Recognition of a Sulfur Carrier Protein by an Antibody Fv

The surface covered here is a patchwork: a strand edge crowded with charged side chains, a proline-glycine turn beside it, and short flanking loops. It belongs to the bacterial molybdopterin synthase sulfur carrier subunit, a small protein that supplies sulfur for building the molybdenum cofactor. The binder is an antibody Fv, with heavy-chain residues marked H: and light-chain residues marked L:, numbered sequentially along each chain. Every structure and every binding outcome below is computed; nothing was measured.

Target sequence: MSRIAARGMITVDVRFFAVLRERAGGERRRVELPGGSTVAALRAHLRERLPELPEGYAVAVGRAYAASEHVLEDGDEVALIPPVSGG

Starting binder, the first incumbent: VH: QVQLVQSGAEVKKPGASVKVSCKASGYNFANSVINWVRQAPGQGLEWMGWIYPGDGLTNYAQKVQGRVTMTADTSTSTAYMDLRSLRSDDTAVYYCAREPITMDGEHDRGFAVWGQGTTVTVSS VL: DIVMTQTPLSLSVTPGQPASISCKSSQSLKNKFGRDLLYWYLQKPGQPPQLLIYEASKRASGVPDRFSGSGSGTDFTLKISRVEAEDVGIYYCMQAVGRSYTFGQGTKVEIK

Co-folded model of the target and the binder:
């Protein structure tokens, strides 16, 4: 797989659902990432910047759940959905 | 204090390779982009590419595609630019520059911090 | 590649007078959220470049308010309201929308 980016910087619109809204301090954030960045990169960035977020949340891009390897595109709407745990 | 400190000047012959280092301090190295920009004597700035150390992603300028490899060592917070098959028109000062990743515009975007520059001279 | 064209390429300014530099791009520099990914740098003699303006109009930290950026899309302007001796150097615009980042040719500003 090529690790060469197709674009410069991209911006994604991250939306937080349910309890994640409280932990993120709002319903949405605009996040800038290098072009070619994956969902895994977004998770790492959010972990650093929003330490109140629980780990293990699911990520959907558009209307579909996305694996950690999924490559983000400029303008993507990214939904963060709370993990299903014993609570 | 965010800093980028580059390796010292190099003199090379045509056909050789050069590897310039850029050691970062004062921020989370894995979560910012390092750009490489060069400037030939008396000329303007020329972007060469960037590396995202956290992901290993690279993006190279077409002019140097195939001759350049950018790498990063997160354990030492050091980025490297390796330019091969050197030609006389590769003579330049090579800069590294940090491009922060931002959320909701919280930091100055763009290249706010630059290394001091590394002079590479390619001559017979 | 997006071509960045600066005018003028050279300015000679009496101290205390204004200066204005144009940067035009071959394509729109707006991202999908409407932000202009246009940057201004100053390279003083013998120094690395320094960031002045980001996103067309936002002043970087520590940059005096005599520097201002304006414009949108493809046409951008950097203004210095009163040029001081320390403002001497070469000014570059840069775009970060395309796959490759590109700089304008530079505008040399000197005091006469």
């Amino acid at each position: 797989m090529s690790r060469i980016a197709a674009r410069g910087m991209i911006t994604v619109d991250v939306r937080f659902f349910a309890v994640l809204r409280e932990r993120a301090g709002g319903e949405r954030r605009r996040v800038e990432l290098p072009g070619g960045s994956t969902v895994a990169a977004l998770r790492a960035h959010l972990r650093e910047r929003l330490p109140e977020l629980p780990e293990g949340y699911a990520v959907a891009v558009g209307r579909a759940y996305a694996a950690s390897e999924h490559v983000l595109e400029d303008g993507d709407e990214v939904a963060l959905i709370p993990p299903v745990s014993g609570g | 204090q965010v800093q980028l400190v580059q390796s010292g000047a190099e003199v090379k012959k045509p056909g050789a390779s050069v590897k310039v280092s850029c050691k970062a301090s004062g921020y989370n190295f894995a979560n910012s982009v390092i750009n490489w920009v060069r400037q030939a004597p008396g000329q303007g700035l020329e972007w060469m590419g960037w590396i995202y150390p956290g992901d290993g992603l690279t993006n190279y300028a077409q002019k140097v595609q195939g001759r350049v490899t950018m790498t990063a060592d997160t354990s030492t917070s050091t980025a490297y630019m390796d330019l091969r098959s050197l030609r006389s028109d590769d003579t330049a000062v090579y800069y590294c520059a940090r491009e922060p990743i931002t959320m909701d515009g919280e930091h100055d975007r763009g290249f706010a911090v630059w290394g001091q520059g590394t002079t590479v001279t390619v001559s017979s | 590649d997006i071509v960045m064209t600066q005018t003028p390429l050279s300015l000679s300014v009496t101290p205390g007078q204004p200066a204005s530099i144009s940067c035009k791009s071959s394509q729109s520099l707006k991202n999908k959220f409407g932000r202009d990914l246009l940057y201004w740098y100053l390279q003083k003699p013998g120094q690395p470049p320094q960031l002045l303006i980001y996103e067309a109009s936002k002043r970087a930290s520590g940059v005096p308010d005599r520097f201002s950026g304006s414009g949108s899309g493809t046409d951008f302007t950097l203004k210095i309201s009163r040029v001081e001796a320390e403002d001497v150097g070469i000014y570059y615009c840069m775009q970060a929308v395309g796959r490759s980042y590109t700089f304008g040719q530079g505008t040399k500003v000197e005091i006469k």

In the starting model, CDR-H3 lies along the target's R29, R30, V31 and E32 and reaches R49. CDR-H1 and CDR-H2 cover P34 and G36, with H:N28 and H:N31 at E48. The light chain meets G8, T11 and D74. Each trial edits the incumbent, which changes only when a variant is predicted to be better.

Trial 1. The edits are H:L57D/H:H107Q. In CDR-H2, H:L57 rests against the target's G36; in CDR-H3, H:H107 has no steady target contact. For the binder in complex with the target, the double variant is predicted to be a strongly affinity-reducing change, and the incumbent stays. Neither new side chain can be placed reliably. A charged aspartate replacing a greasy leucine may contribute, but the two edits are not separated.

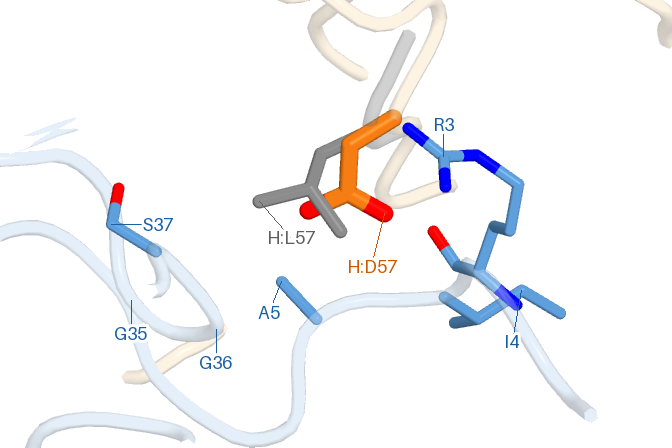
Close-up of H:L57D on the incumbent's pose, with the old side chain gray, the new one orange and target residues, including G35, G36 and S37, blue. In every panel, a dashed line is a polar contact in that particular model; some don't hold up in repeat predictions, and the text doesn't count them.

Trial 2. The edits are H:N31K/H:T58N. H:N31, in CDR-H1, hydrogen-bonds to the target's E48, while H:T58, in CDR-H2, makes no steady contact. The computed entry for this pair lists its effect on binding as null, so the incumbent stays. H:K31 now only grazes A44 and E48. H:N58 hydrogen-bonds to S2 and pairs backbone to backbone with R3 and A5, and H:G56 also gains a backbone pairing with R3. Gains at one position perhaps offset the loss at the other.

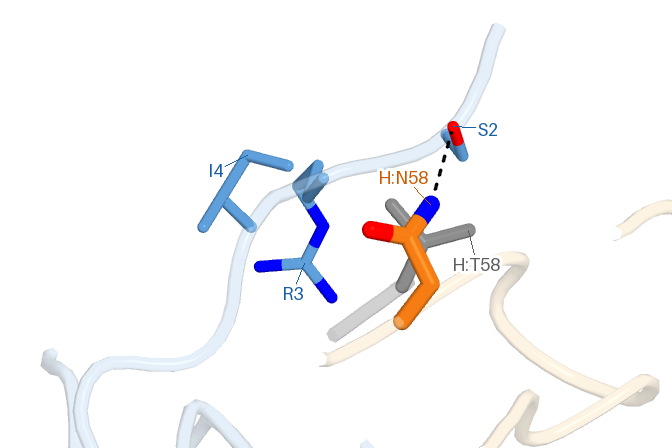
Close-up of H:T58N with the target's S2, R3 and I4.

Trial 3. The edits are H:L57Y/L:K32N. H:L57 again starts against G36. L:K32, in CDR-L1, lies against the target's D74 and G75 and makes a backbone hydrogen bond to D74. The variant is predicted to show weaker binding than the incumbent, which is kept. Yet H:Y57 hydrogen-bonds to the backbone of R3, I4 and A5 and touches R3 and G36, and L:N32 keeps its backbone bond to D74 while adding side-chain ones. L:V97 gains a backbone pairing with G8; L:R99 loses A6. The contacts do not explain the result, though losing the lysine's positive charge near D74 may matter.

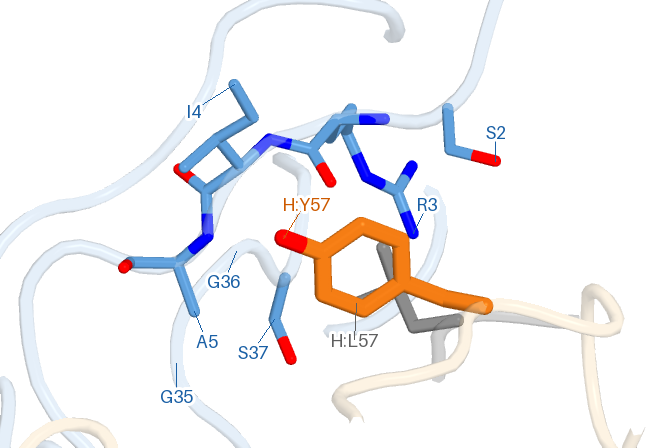
Close-up of H:L57Y with target residues including R3, I4, A5 and G36.

Trial 4. The edit is L:K32P, at the same CDR-L1 lysine beside D74 and G75. Taken alone, this variant is predicted to bind the target far less tightly than the incumbent, which remains in place. The model gives no dependable position for the proline. As proline is uncharged, the loss of a positive charge facing acidic D74 is a plausible cause.

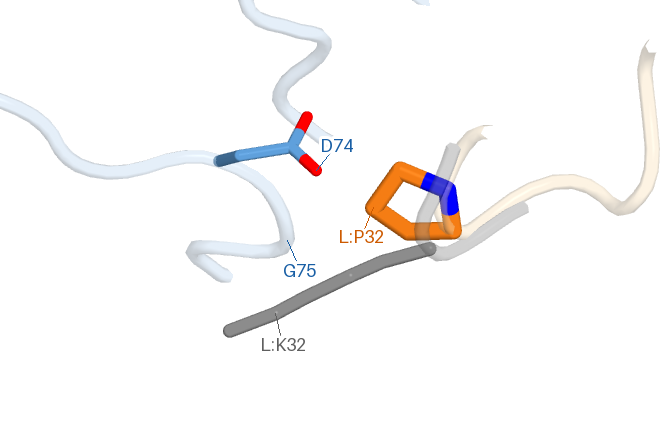
Close-up of L:K32P on the incumbent's pose, with the target's D74 and G75.

Trial 5. The edit is L:Y101V. This CDR-L3 tyrosine sits against the target's G8. For the binder in complex with the target, the variant is predicted to be a markedly affinity-reducing change; the incumbent stands. No trustworthy placement of the valine emerges. Valine is smaller and lacks the aromatic ring, so lost surface contact is a reasonable inference.

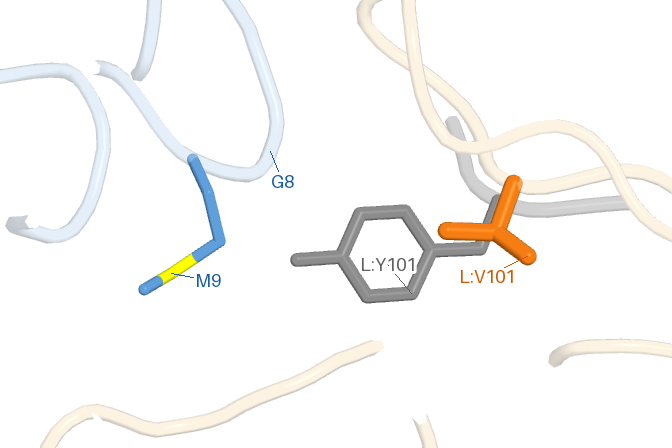
Close-up of L:Y101V with the target's G8 and M9.

Trial 6. The edit is H:M103A. In CDR-H3, H:M103 lies against the target's R29, V31, R49 and L50. The computed entry lists the effect on binding as highly unfavorable, and the incumbent is retained. The alanine's interface is not modelled with confidence. Its side chain is probably too short to replace the methionine's contacts.

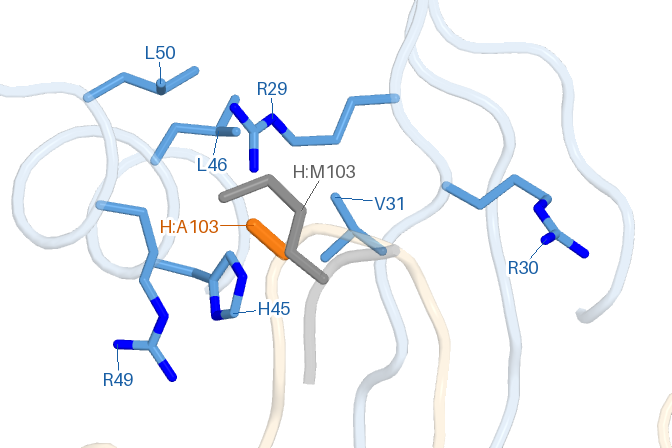
Close-up of H:M103A with target residues including R29, V31, R49 and L50.

Trial 7. The edits are H:V33L/L:R99W. H:V33, in CDR-H1, touches the target's P34; L:R99, in CDR-L3, touches A6. The variant is expected, on the computed evidence, to show much weaker predicted binding than the incumbent, which is unchanged. Neither replacement has a reliable modelled position. Both are bulkier than what they replace, so crowding is possible, but the trial cannot say at which site.

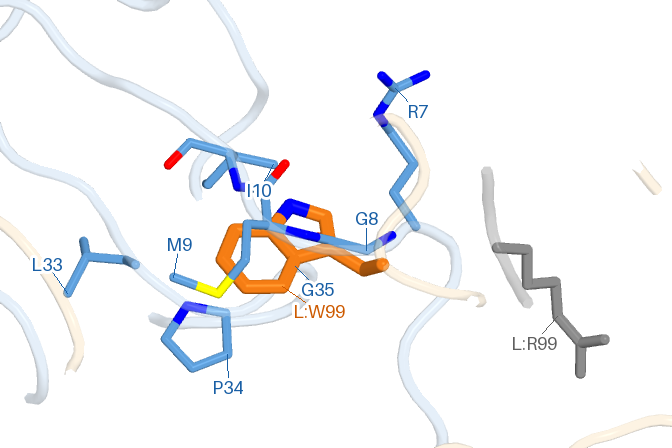
Close-up of L:R99W on the incumbent's pose, with target residues including R7, G8 and M9.

Trial 8. The edit is H:M103D, back at the CDR-H3 methionine among R29, V31, R49 and L50. Taken alone, the variant is predicted to bind the target more tightly than the incumbent, and it becomes the new one. H:D103 forms salt bridges with R29 and R49, hydrogen-bonds to H45 and to the backbone of E32, and touches R29, V31 and H45. Nearby, H:I101 trades H45 for E32, H:T102 gains a backbone hydrogen bond to E32, and H:D104 touches R30. A negative charge between two arginines is the likely benefit.

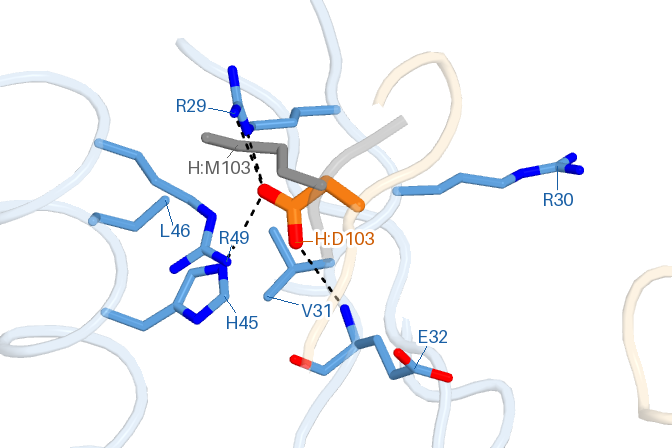
Close-up of H:M103D with target residues including R29, E32, H45 and R49.

Trial 9. The edits are H:D103I/L:R35K. H:D103 holds the contacts just described; L:R35, in CDR-L1, hydrogen-bonds to the target's T11. For the binder in complex with the target, this is predicted to be an affinity-neutral change, and the incumbent stays. H:I103 touches R29, V31 and R49, while L:K35 has no steady contact. H:N28 gains E48 and H:I101 gains L33 and H45, but H:E99 loses M9, and H:I101 and H:T102 lose E32. The isoleucine's greasy contacts may compensate for the lost charge pairs, though the second edit blurs the comparison.

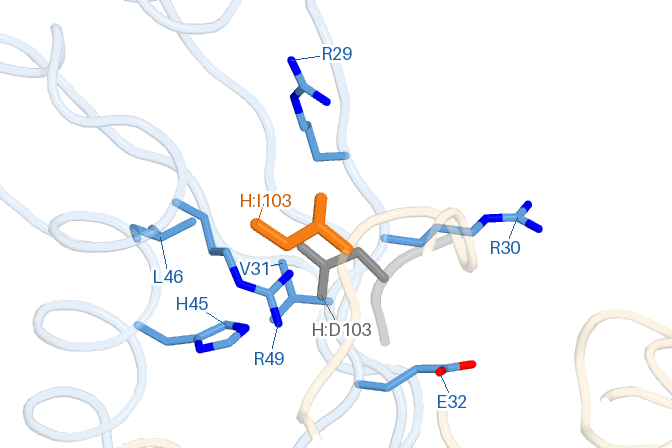
Close-up of H:D103I with target residues including R29, V31, H45 and R49.

Trial 10. The edit is H:L57I. In this incumbent, the CDR-H2 leucine touches the target's R3 and G36. The computed entry lists the effect on binding as unfavorable, so the incumbent is kept. H:I57 touches A5 and G36. H:I101 gains H45 and L:R99 hydrogen-bonds to the backbone of A6, but H:E99 loses M9, H:T102 loses its backbone bond to E32, and H:E106 loses a salt bridge with R29. Leucine and isoleucine are alike in size and polarity, so the losses in CDR-H3 are the likelier explanation.

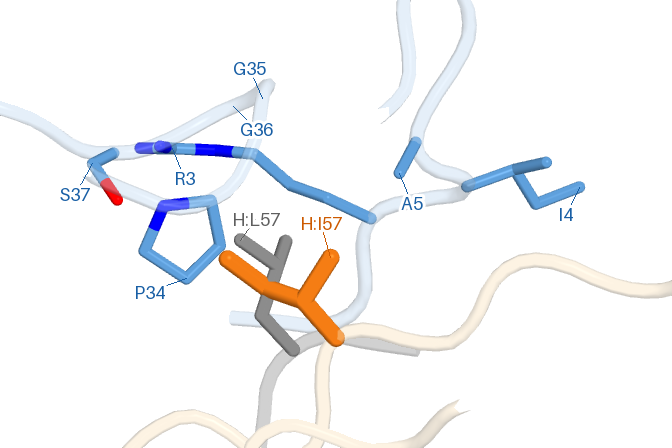
Close-up of H:L57I with target residues including R3, A5 and G36.

Trial 11. The edits are H:T102R/L:R99D. H:T102, in CDR-H3, hydrogen-bonds to the target's E32 through both backbone and side chain; L:R99 lies against A6 and R7. The variant is predicted to show far stronger binding than the incumbent, and it takes over. H:R102 keeps a backbone pairing with E32 and adds a salt bridge and close contact, while L:D99 only brushes G8. The whole pose shifts: H:W50 gains M9, H:T58 a backbone pairing with A6, and H:I101 L33; H:N28 loses E48, H:E99 loses M9 and H:I101 loses E32. The new opposite-charge pair at E32 probably helps, but its share is not isolated.

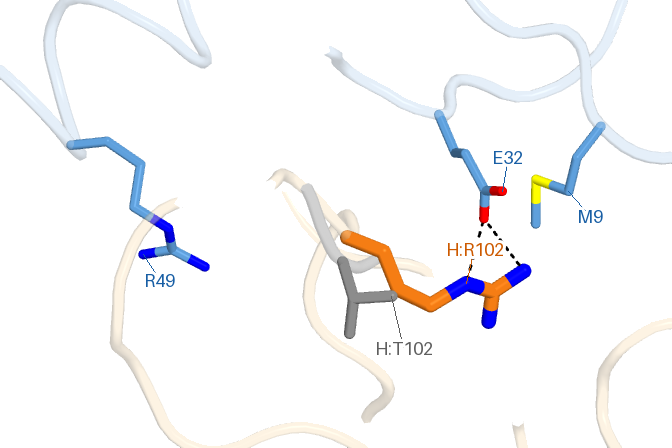
Close-up of H:T102R with the target's M9, E32 and R49.

Trial 12. The edits are H:D55F/H:E106Q. H:D55, in CDR-H2, sits loosely near the target's S37, T38 and A41; H:E106, in CDR-H3, has no steady contact. Taken as a pair, they are predicted to bind the target more tightly than the incumbent, and the variant replaces it. H:F55 covers A40 and A41, and H:Q106 hydrogen-bonds to R49 and rests against it. H:N59 gains R7, H:I101 P34 and L:D99 firmer contact with G8, while H:T58 loses A6. A greasy ring suits the two alanines, though either edit could carry the gain.

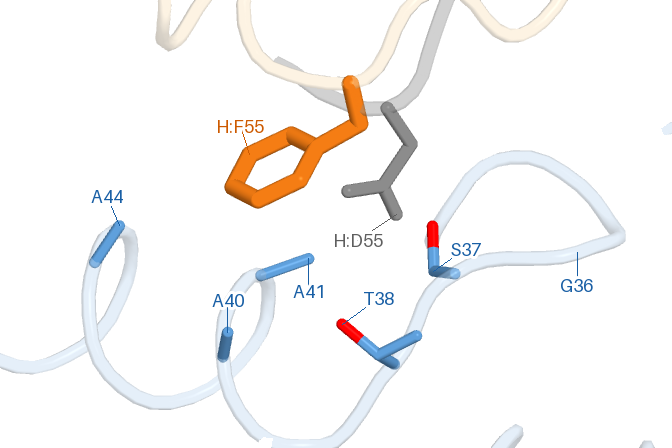
Close-up of H:D55F with target residues including S37, T38, A40 and A41.

Trial 13. The edits are H:Q106I/L:K32N. H:Q106 holds R49 as above; L:K32 now forms a salt bridge with the target's D74, a backbone hydrogen bond to R30 and contact with T11. For the binder in complex with the target, the pair is predicted to be a severely affinity-reducing change, and the incumbent stays. Neither new residue is placed dependably. Losing the lysine's charge opposite D74 may contribute, as may losing glutamine's polar group at R49.

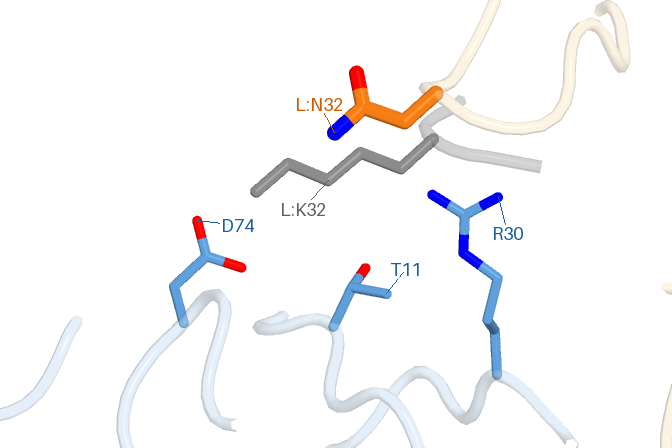
Close-up of L:K32N on the incumbent's pose, with the target's T11, R30 and D74.

Trial 14. The edit is H:L57I, now in the shifted pose, where the leucine touches the target's P34, G36 and S37. The computed entry lists the effect on binding as null, and the incumbent is kept. H:I57 touches the same three residues, and H:Y52 gains A41. Similar size and greasiness plausibly account for the match.

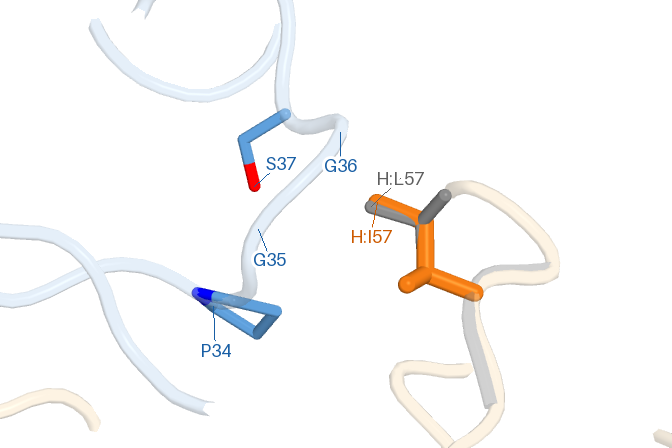
Close-up of H:L57I with the target's P34, G35, G36 and S37.

Trial 15. The edits are H:F55Y/H:R102Y. H:F55 covers the target's A40 and A41; H:R102 pairs with E32 through its backbone and a salt bridge. The variant is predicted to show far weaker binding than the incumbent, which stands. Neither tyrosine has a reliable modelled position. Removing the positive charge at E32 is a likely factor, but the edits are not separated.

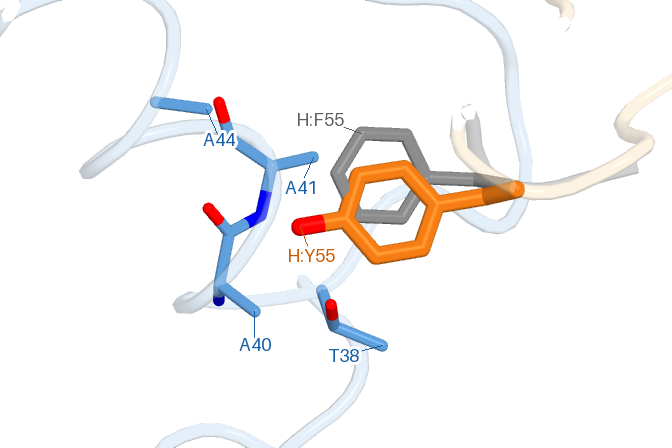
Close-up of H:F55Y on the incumbent's pose, with the target's T38, A40, A41 and A44.

The overall best is therefore the variant from trial 12, which carries H:M103D, H:T102R, L:R99D, H:D55F and H:E106Q. It is predicted to bind far more strongly than the starting binder.

Final binder: VH: QVQLVQSGAEVKKPGASVKVSCKASGYNFANSVINWVRQAPGQGLEWMGWIYPGFGLTNYAQKVQGRVTMTADTSTSTAYMDLRSLRSDDTAVYYCAREPIRDDGQHDRGFAVWGQGTTVTVSS VL: DIVMTQTPLSLSVTPGQPASISCKSSQSLKNKFGRDLLYWYLQKPGQPPQLLIYEASKRASGVPDRFSGSGSGTDFTLKISRVEAEDVGIYYCMQAVGDSYTFGQGTKVEIK

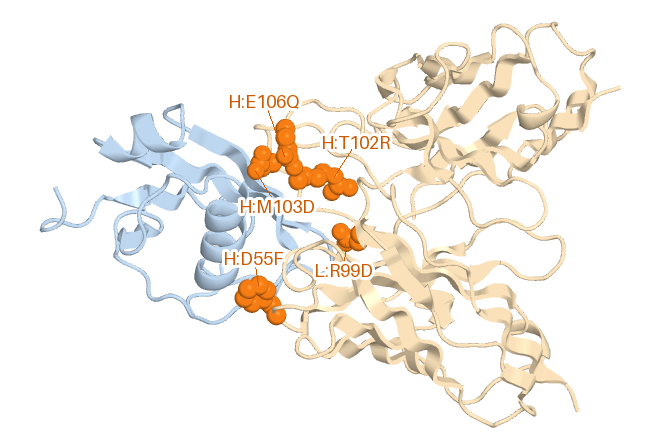
The whole final complex, with the target pale blue, the binder pale orange and the side chains that differ from the start as orange spheres.

What this target wants from a binder, as far as the predictions go, is charge matched along the strand edge and greasy contact beside it. At H:103, facing R29 and R49, they favor aspartate over methionine and disfavor alanine; isoleucine came out level with aspartate, though alongside another edit, so filling the space may also serve. At H:102, they favor arginine opposite E32 and disfavor tyrosine, with the caution that both were tested in pairs. L:K32 is best left as a positively charged residue near D74: proline alone was predicted to be strongly unfavorable, and asparagine did poorly in two different pairs.

Around P34 and G36, H:57 favors a greasy, branched side chain. Leucine is the safer choice, since isoleucine matched it in only one of two poses, and the pairs containing aspartate or tyrosine fared worse. Phenylalanine at H:55, against A40 and A41, and glutamine at H:106, beside R49, arrived together, so their separate worth is open. L:Y101 is better kept than cut to valine, even though the final model shows no steady target contact for it. At L:99, aspartate near R7 appears in the best design and tryptophan in a poor one, but neither was tried alone. Above all, the predictions advise against shortening side chains in the center of CDR-H3 or removing charges that already face an opposite charge on the target.